The target is a tetratricopeptide repeat protein from Microbacterium.

Target sequence: MTANIGTPQQKVKFQRAHMLVERKAYDKAEVLFREIVEIDPKSMIGCQASVSYGELLTFTDPDAAQAVLEAAVENMEAYPNEEVLDWDRERAAQLLAALAEA

Starting antibody Fv, with the heavy chain (HC) and light chain (LC) each numbered sequentially: VH: EVQLVESGGGLVQPGRSLTLSCGASGFTFKNTIMHWVRQAPGKGLEWVSGISNSGRPLGYADSVKGRFIISRDNAKNSLYLHMRSLTAEDTALYYCAKSEFPFLLSRLAFDYWGQGTLVTVSS VL: QSVLTQPPSVSAAPGQKVAISCSGSTSNVGFSRFSWYQQFPGTAPKLLLYDNDQRASGIPDRFSGSKSGTSATLGITGLQTGDEAVYFCSTLDYFIRKWLFGGGTKLTVL

Co-folded model of the target and the binder:
Amino acid sequence: MTANIGTPQQKVKFQRAHMLVERKAYDKAEVLFREIVEIDPKSMIGCQASVSYGELLTFTDPDAAQAVLEAAVENMEAYPNEEVLDWDRERAAQLLAALAEA
Amino acid sequence: EVQLVESGGGLVQPGRSLTLSCGASGFTFKNTIMHWVRQAPGKGLEWVSGISNSGRPLGYADSVKGRFIISRDNAKNSLYLHMRSLTAEDTALYYCAKSEFPFLLSRLAFDYWGQGTLVTVSS
Amino acid sequence: QSVLTQPPSVSAAPGQKVAISCSGSTSNVGFSRFSWYQQFPGTAPKLLLYDNDQRASGIPDRFSGSKSGTSATLGITGLQTGDEAVYFCSTLDYFIRKWLFGGGTKLTVL
Repeated sequence: MTANIGTPQQKVKFQRAHMLVERKAYDKAEVLFREIVEIDPKSMIGCQASVSYGELLTFTDPDAAQAVLEAAVENMEAYPNEEVLDWDRERAAQLLAALAEA
Repeated sequence: EVQLVESGGGLVQPGRSLTLSCGASGFTFKNTIMHWVRQAPGKGLEWVSGISNSGRPLGYADSVKGRFIISRDNAKNSLYLHMRSLTAEDTALYYCAKSEFPFLLSRLAFDYWGQGTLVTVSS
Repeated sequence: QSVLTQPPSVSAAPGQKVAISCSGSTSNVGFSRFSWYQQFPGTAPKLLLYDNDQRASGIPDRFSGSKSGTSATLGITGLQTGDEAVYFCSTLDYFIRKWLFGGGTKLTVL
């Protein structure tokens, strides 16, 4: 069985969002990450975008950040053998721990 | 002062196993991402593997996947690399290095390195 | 998988300047930040630059960095004989979550 990587539309938006992050255009990057999640939050790219979206939300809406990150953790359970998501699992865990300390 | 000290290198025969260690001091070890990076004689740097502050492996180079296991013991401030089924291509100086976790807004760099421990795989 | 390509060597006289290139093979590299490392013979690499153009603590401003697309450049002005070393670029490929290193560039100061 092959993993649900995501759609071409999600992939293009993901690439653009990271370009915007490098340029420090975080408000625009957040919009693209949200759109990726809205297309399919359960794809692998959707899980990665959920973690990035949640990270950006920690600065503006911590309750929304917590909800998005918790959903991403649950959705990544569909891909237990996909090592590329190990970074996203650990990122989500660290962000959730930081939110609990605030 | 940050210090990373590798040990456990040596001469081993092909097909054998070896465990490398890295002792850390001068920083809060349990709050950092740790890495192994290797350098074959006269060659460049190759990232081998990384491990999260909580002990979750963060991937392996394709050349070592299935043969090497990264681990850490935060109570002992120690990083490990268990290497199995060694081949001549694994001959290298093995460095221990640390970084921040690569969040979107974090630095993406290996800010401190040890001096390395030499592994020679030869008959 | 992405590859970072550097020239194997560059040289210049003391007081001159050099640029060391680092070219990524895929667009995945173009979305990542570059770091640069200096390695003297028999020693470990040392962080020189991170985030494309930020100097590590204690690195003089004659070391500079830039990025354009999938390529990064390390610039060194006012060359000194003590700058003779191998220089490596590095980046994280965000899509496969693996670190890449360039092959290294040996700088000779004549």

All structures and outcomes described here are model predictions, not experimental measurements.

## Round 1: HC N53D and LC F95V

With HC N53D in CDR-H2 and LC F95V in CDR-L3, the design ranks lower than the starting Fv, which remains the parent. One change adds a negative charge and the other trades an aromatic ring for a small branched side chain. Neither design has a reliable placement on the target, so contacts cannot explain the drop.

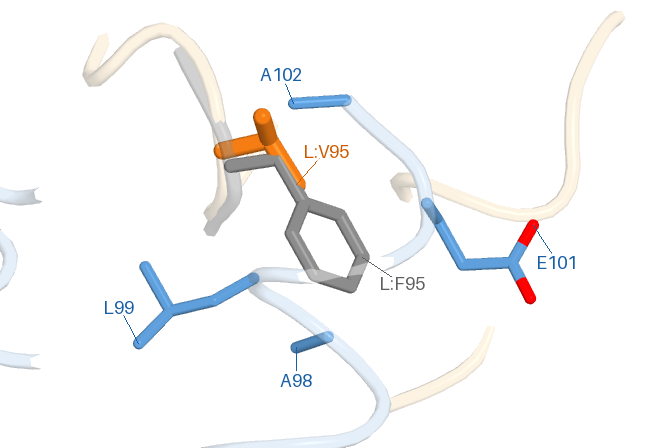
LC F95V near target A98, L99, E101 and A102, with the parent laid onto the new pose, the old side chain in gray, the new one in orange and target residues in blue. Dashes in these pictures mark polar contacts in a single prediction; a bond that most other predictions lack is treated as absent in the text.

## Round 2: HC L104Y

HC L104Y, in CDR-H3, lowers predicted affinity. The binding mode is uncertain both before and after the change. Tyrosine is bulkier and more polar than leucine and may simply fit less well here. The parent stays.

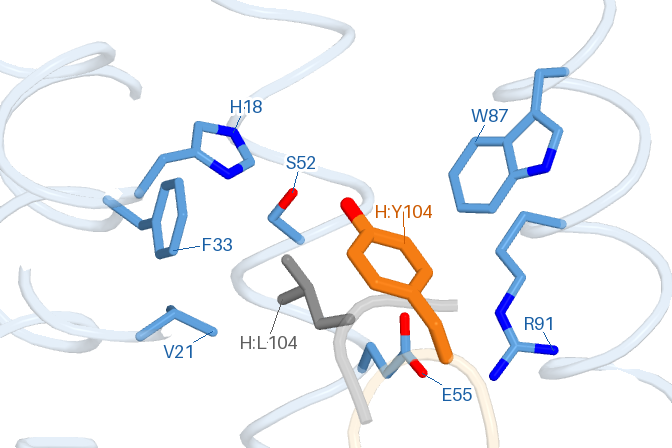
HC L104Y with nearby target residues, including V21, S52, E55 and W87.

## Round 3: LC L92A and LC F95L

LC L92A and LC F95L shrink two CDR-L3 side chains, and the result ranks below the parent. The loop gives up hydrophobic surface, but without a dependable pose the loss cannot be traced to a contact or to either change. Both are dropped.

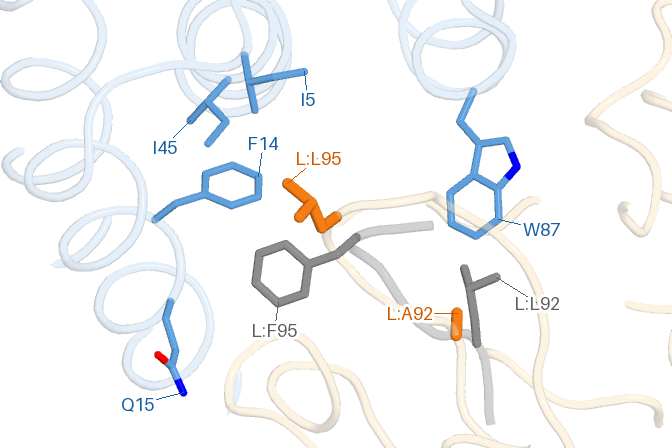
LC L92A and LC F95L with target I5, F14, Q15, I45 and W87.

## Round 4: HC F101R

After HC F101R in CDR-H3, predicted affinity falls. A flexible, charged side chain replaces a flat hydrophobic ring, but the antibody's placement is still too uncertain to show what this costs at the interface. The starting Fv remains the parent.

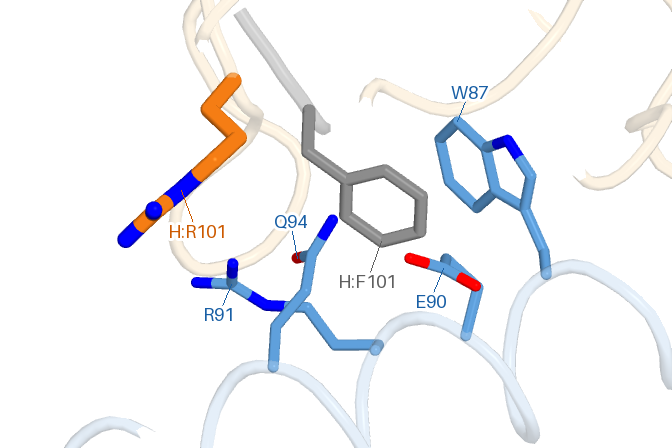
HC F101R beside target W87, E90, R91 and Q94.

## Round 5: LC S32L

LC S32L, in CDR-L1, ranks higher and becomes the parent. Where the starting Fv has no trustworthy pose, this design has a defined one, with LC L32 resting against target H18. Leucine can cover a histidine ring in a way that the small, polar serine cannot, which probably helps seat the loop on this helix.

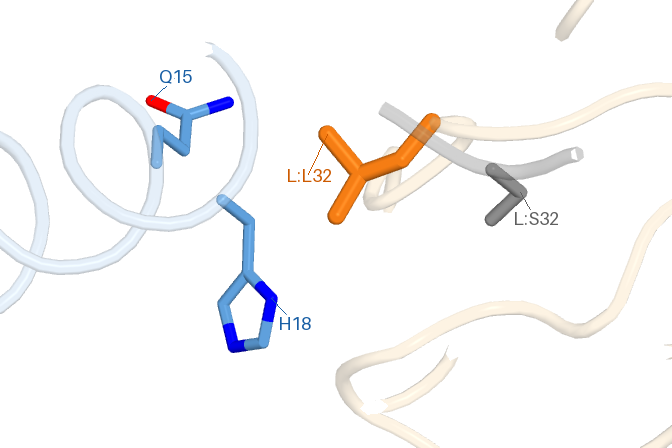
LC S32L beside target Q15 and H18.

## Round 6: HC S106I and LC R33L

Pairing HC S106I in CDR-H3 with LC R33L in CDR-L1 raises predicted affinity, and both changes carry forward. HC S106 has no consistent partner, whereas the isoleucine lies against target H18 and V21. LC R33 hydrogen-bonds to the backbone of target H18, and the leucine gives that up to lean on target E22.

Elsewhere, HC S52 gains a hydrogen bond to target E90, HC R56 settles against that same glutamate, and the HC L58 backbone hydrogen-bonds to target W87. LC F95 loses its contact with target K11. Added hydrophobic surface seems to help CDR-H2 engage as well, though the contributions of the two changes cannot be separated.

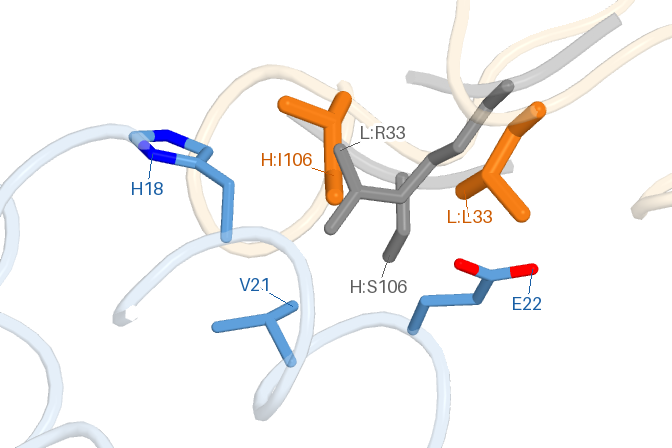
LC R33L and HC S106I with target H18, V21 and E22.

## Round 7: HC S54A and HC F103K

The design with HC S54A in CDR-H2 and HC F103K in CDR-H3 ranks far lower, so the parent is kept. In the parent, HC S54 hydrogen-bonds to target E90, and HC F103 sits against target Y26, E55 and F59. Alanine has no hydroxyl for that bond, lysine has no ring for that patch, and the variant can no longer be placed reliably. This round alone does not show which change matters more.

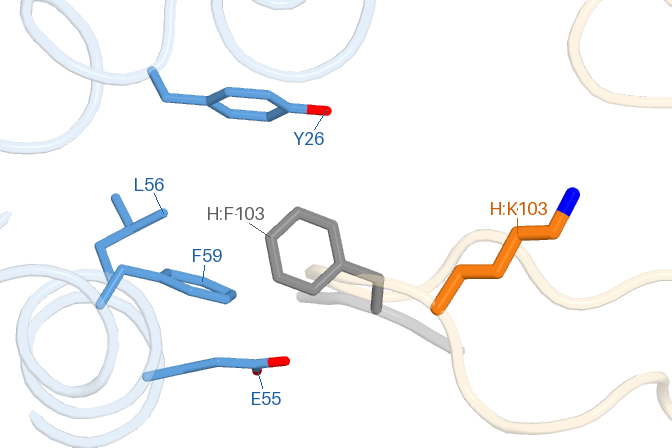
HC F103K with target Y26, E55, L56 and F59.

## Round 8: HC F29D and HC S54T

HC F29D in CDR-H1 and HC S54T in CDR-H2 together rank higher, giving a new parent. HC position 29 makes no lasting contact with the target as either residue. HC T54 keeps serine's hydrogen bond to target E90 and also packs against it, while HC R107 loses a hydrogen bond to the backbone of target V21. Keeping the hydroxyl and adding a methyl group is a plausible source of the gain, but an indirect effect of HC D29 is possible too.

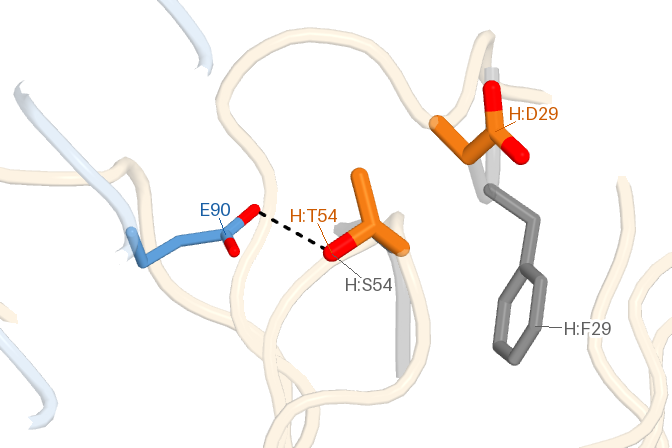
HC S54T and HC F29D, shown with target E90.

## Round 9: HC T32I and HC F103K

With HC T32I in CDR-H1 and HC F103K in CDR-H3, predicted affinity rises, and both join the parent. HC position 32 has no stable target contact before or after. HC F103 lies on target Y26, E55 and F59, whereas the lysine lies along target R91. New packing also appears between HC N31 and target Q94, and between LC L92 and target W87.

Lysine and arginine are both positive, so the gain may reflect a shift in the loops more than any attraction between that pair. Since HC F103K is tolerated here, the missing hydroxyl at HC position 54 becomes the likelier problem in round 7, although the backgrounds differ.

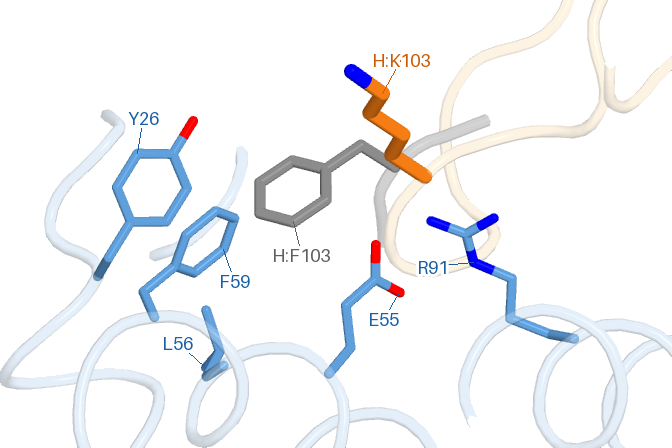
HC F103K with target Y26, E55, L56, F59 and R91.

## Round 10: HC L105F and LC Y94R

HC L105F in CDR-H3 and LC Y94R in CDR-L3 give a lower-ranking design, and neither is kept. HC L105 touches target W87, and the phenylalanine extends that contact to target D88 and R91. LC Y94 rests on target F14, while the arginine moves to target H18. HC T54 also stops packing against target E90. The broader CDR-H3 contact may not make up for the lost aromatic pairing, or the larger ring may itself be a poor fit.

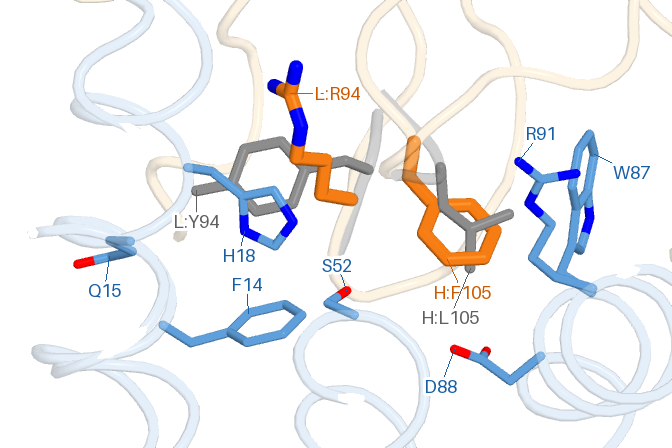
HC L105F and LC Y94R with target residues including F14, H18, W87, D88 and R91.

## Round 11: HC L58F and HC L108N

When HC L58F in CDR-H2 is combined with HC L108N in CDR-H3, predicted affinity falls sharply. The phenylalanine keeps leucine's contacts with target D86 and W87 and also reaches target E90, where HC T54 loses its packing. HC position 108 has no persistent target contact in either design. The ring may crowd CDR-H2, or the polar asparagine may weaken the internal support of CDR-H3, but the contacts alone do not account for so large a drop. The parent is unchanged.

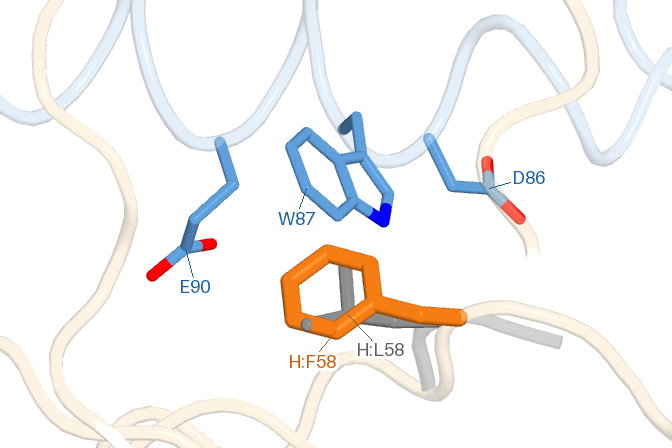
HC L58F beside target D86, W87 and E90.

## Round 12: HC R56Y

HC R56Y, in CDR-H2, ranks far below the parent and is discarded. The arginine stretches across target D86, R89 and E90 and forms a salt bridge with E90. Tyrosine covers the same residues and adds a hydrogen bond to target D86, but the salt bridge disappears, as does the packing of HC T54 on target E90. Because this change is made alone, it suggests that positive charge matters on this acidic stretch and that a neutral hydrogen bond is a poor substitute.

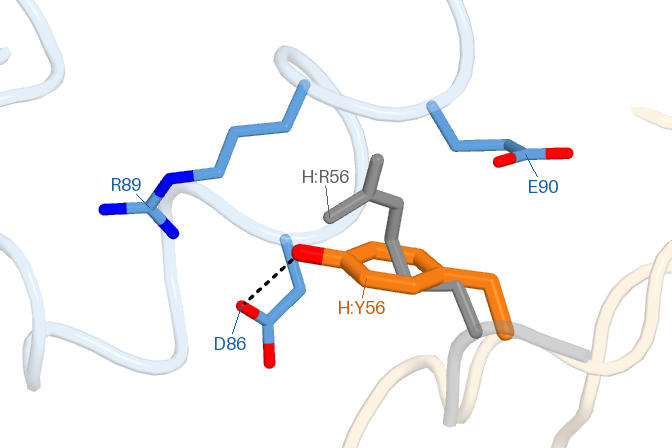
HC R56Y beside target D86, R89 and E90.

## Round 13: HC L104R and LC L33V

HC L104R in CDR-H3 and LC L33V in CDR-L1 bring a steep fall in predicted affinity, and the parent stands. HC L104 nestles among target S52, E55 and L56. The arginine keeps the hydrogen bond from its backbone to target E55, but its side chain turns to target Y26 and F59. Next door, HC L105 leaves target W87 for V21, and HC T54 no longer packs against target E90.

The shorter LC V33 only grazes target E22, which the leucine reaches well. Both a displaced CDR-H3 and a looser CDR-L1 could contribute.

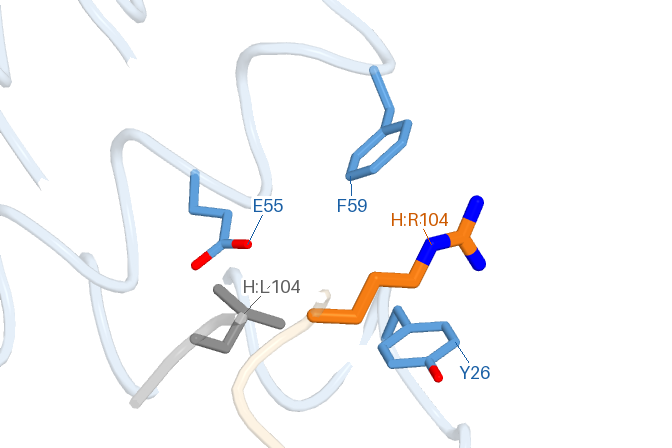
HC L104R with target Y26, E55 and F59, with the parent laid onto the new pose.

## Round 14: HC F101Y and LC N52T

The variant carrying HC F101Y in CDR-H3 and LC N52T in CDR-L2 ranks lower and is not carried forward. Tyrosine retains phenylalanine's contacts with target W87, E90, R91 and Q94 and adds a hydrogen bond to the W87 backbone. HC K30 also gains a salt bridge with target E101.

Against that, the hydrogen bond from LC N52 to target E22 is lost, the threonine finds no regular partner, and HC T54 loses its packing on target E90. These losses may outweigh the new polar contacts, though neither change is tested alone.

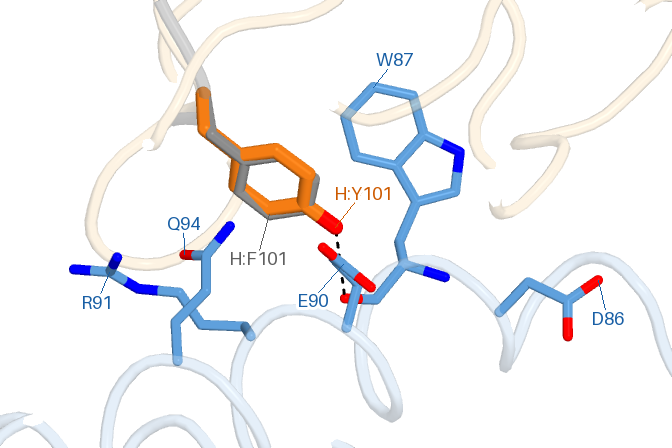
HC F101Y with target D86, W87, E90, R91 and Q94.

## Round 15: HC K103F and LC R97Y

With HC K103F in CDR-H3 and LC R97Y in CDR-L3, predicted affinity falls a long way, so the parent is retained. The restored phenylalanine leaves target R91 and returns to target Y26, E55 and F59. LC R97 lies against target W87 and forms a salt bridge with D88, whereas the tyrosine touches target V84 and W87 with no charge pairing.

HC N31 also loses target Q94, and LC F95 loses target I45. The missing salt bridge echoes round 12 and is a likely cost, but the reversal at HC position 103 may share the blame.

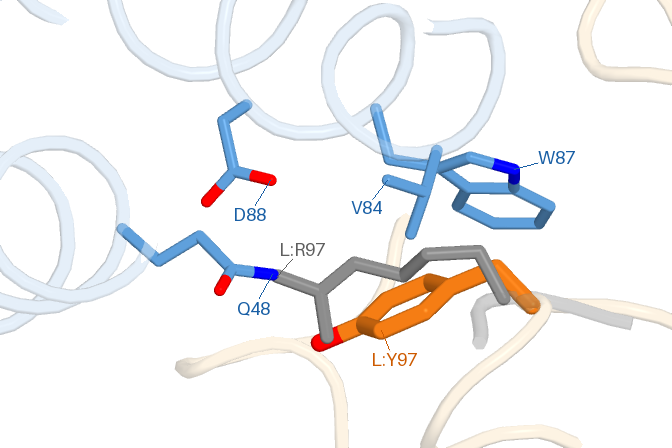
LC R97Y with target Q48, V84, W87 and D88.

## Round 16: HC L104W

HC L104W, in CDR-H3, ranks far lower, leaving the parent in place. The leucine fits against target S52, E55 and L56, with its backbone hydrogen-bonded to E55. With tryptophan, no reliable binding mode remains. The indole is probably too large for the site, a reading consistent with the lower ranks of the tyrosine and arginine variants at this position.

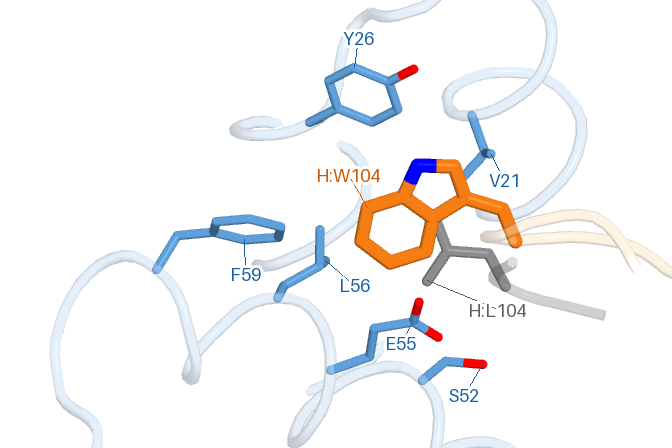
HC L104W with target V21, Y26, S52, E55, L56 and F59.

## Final design

The best design overall is the parent from round 9. It ranks far higher than the starting Fv and has a confidently predicted interface. It carries HC F29D, T32I, S54T, F103K and S106I, together with LC S32L and R33L.

Final sequence: VH: EVQLVESGGGLVQPGRSLTLSCGASGFTDKNIIMHWVRQAPGKGLEWVSGISNTGRPLGYADSVKGRFIISRDNAKNSLYLHMRSLTAEDTALYYCAKSEFPKLLIRLAFDYWGQGTLVTVSS VL: QSVLTQPPSVSAAPGQKVAISCSGSTSNVGFLLFSWYQQFPGTAPKLLLYDNDQRASGIPDRFSGSKSGTSATLGITGLQTGDEAVYFCSTLDYFIRKWLFGGGTKLTVL

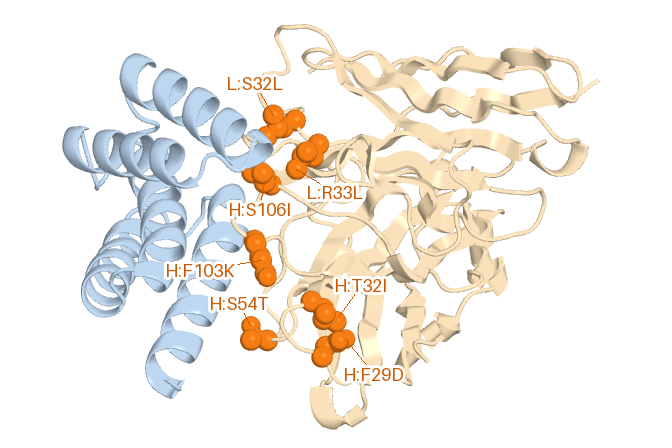
The whole final complex, with the target in pale blue, the binder in pale orange and the side chains that differ from the start as orange spheres.

## What this target wants from a binder

The predictions favor a hydrophobic surround for target W87, supplied by HC I33, L58, F101, P102 and L105 and by LC L92. For the acidic residues beside it, they favor positive charges and hydroxyls. HC R56 pairs with target E90, LC R97 with target D88, and framework HC K65 with target E83, while HC S52 and T54 hydrogen-bond to target E90.

On the helix bearing target H18, V21 and E22, the favored side chains are mid-sized and aliphatic: LC L32, HC I106 and LC L33. Of these, only LC L32 shows its benefit in isolation. LC N52 and K67 give target E22 polar partners, and the rings of LC Y94 and F95 cover target F14 and I45. At HC position 104, facing target S52, E55 and L56, leucine is favored over the larger residues tried.

The predictions argue against adding bulk at HC position 104, putting arginine at HC position 101, or replacing HC R56 with tyrosine. With less certainty, because the changes come in pairs, they also argue against losing the hydroxyl of HC T54 or the charge of LC R97, and against enlarging HC L58 or L105. Overall, they favor preserving salt bridges and snug packing over reaching for extra contacts with larger side chains.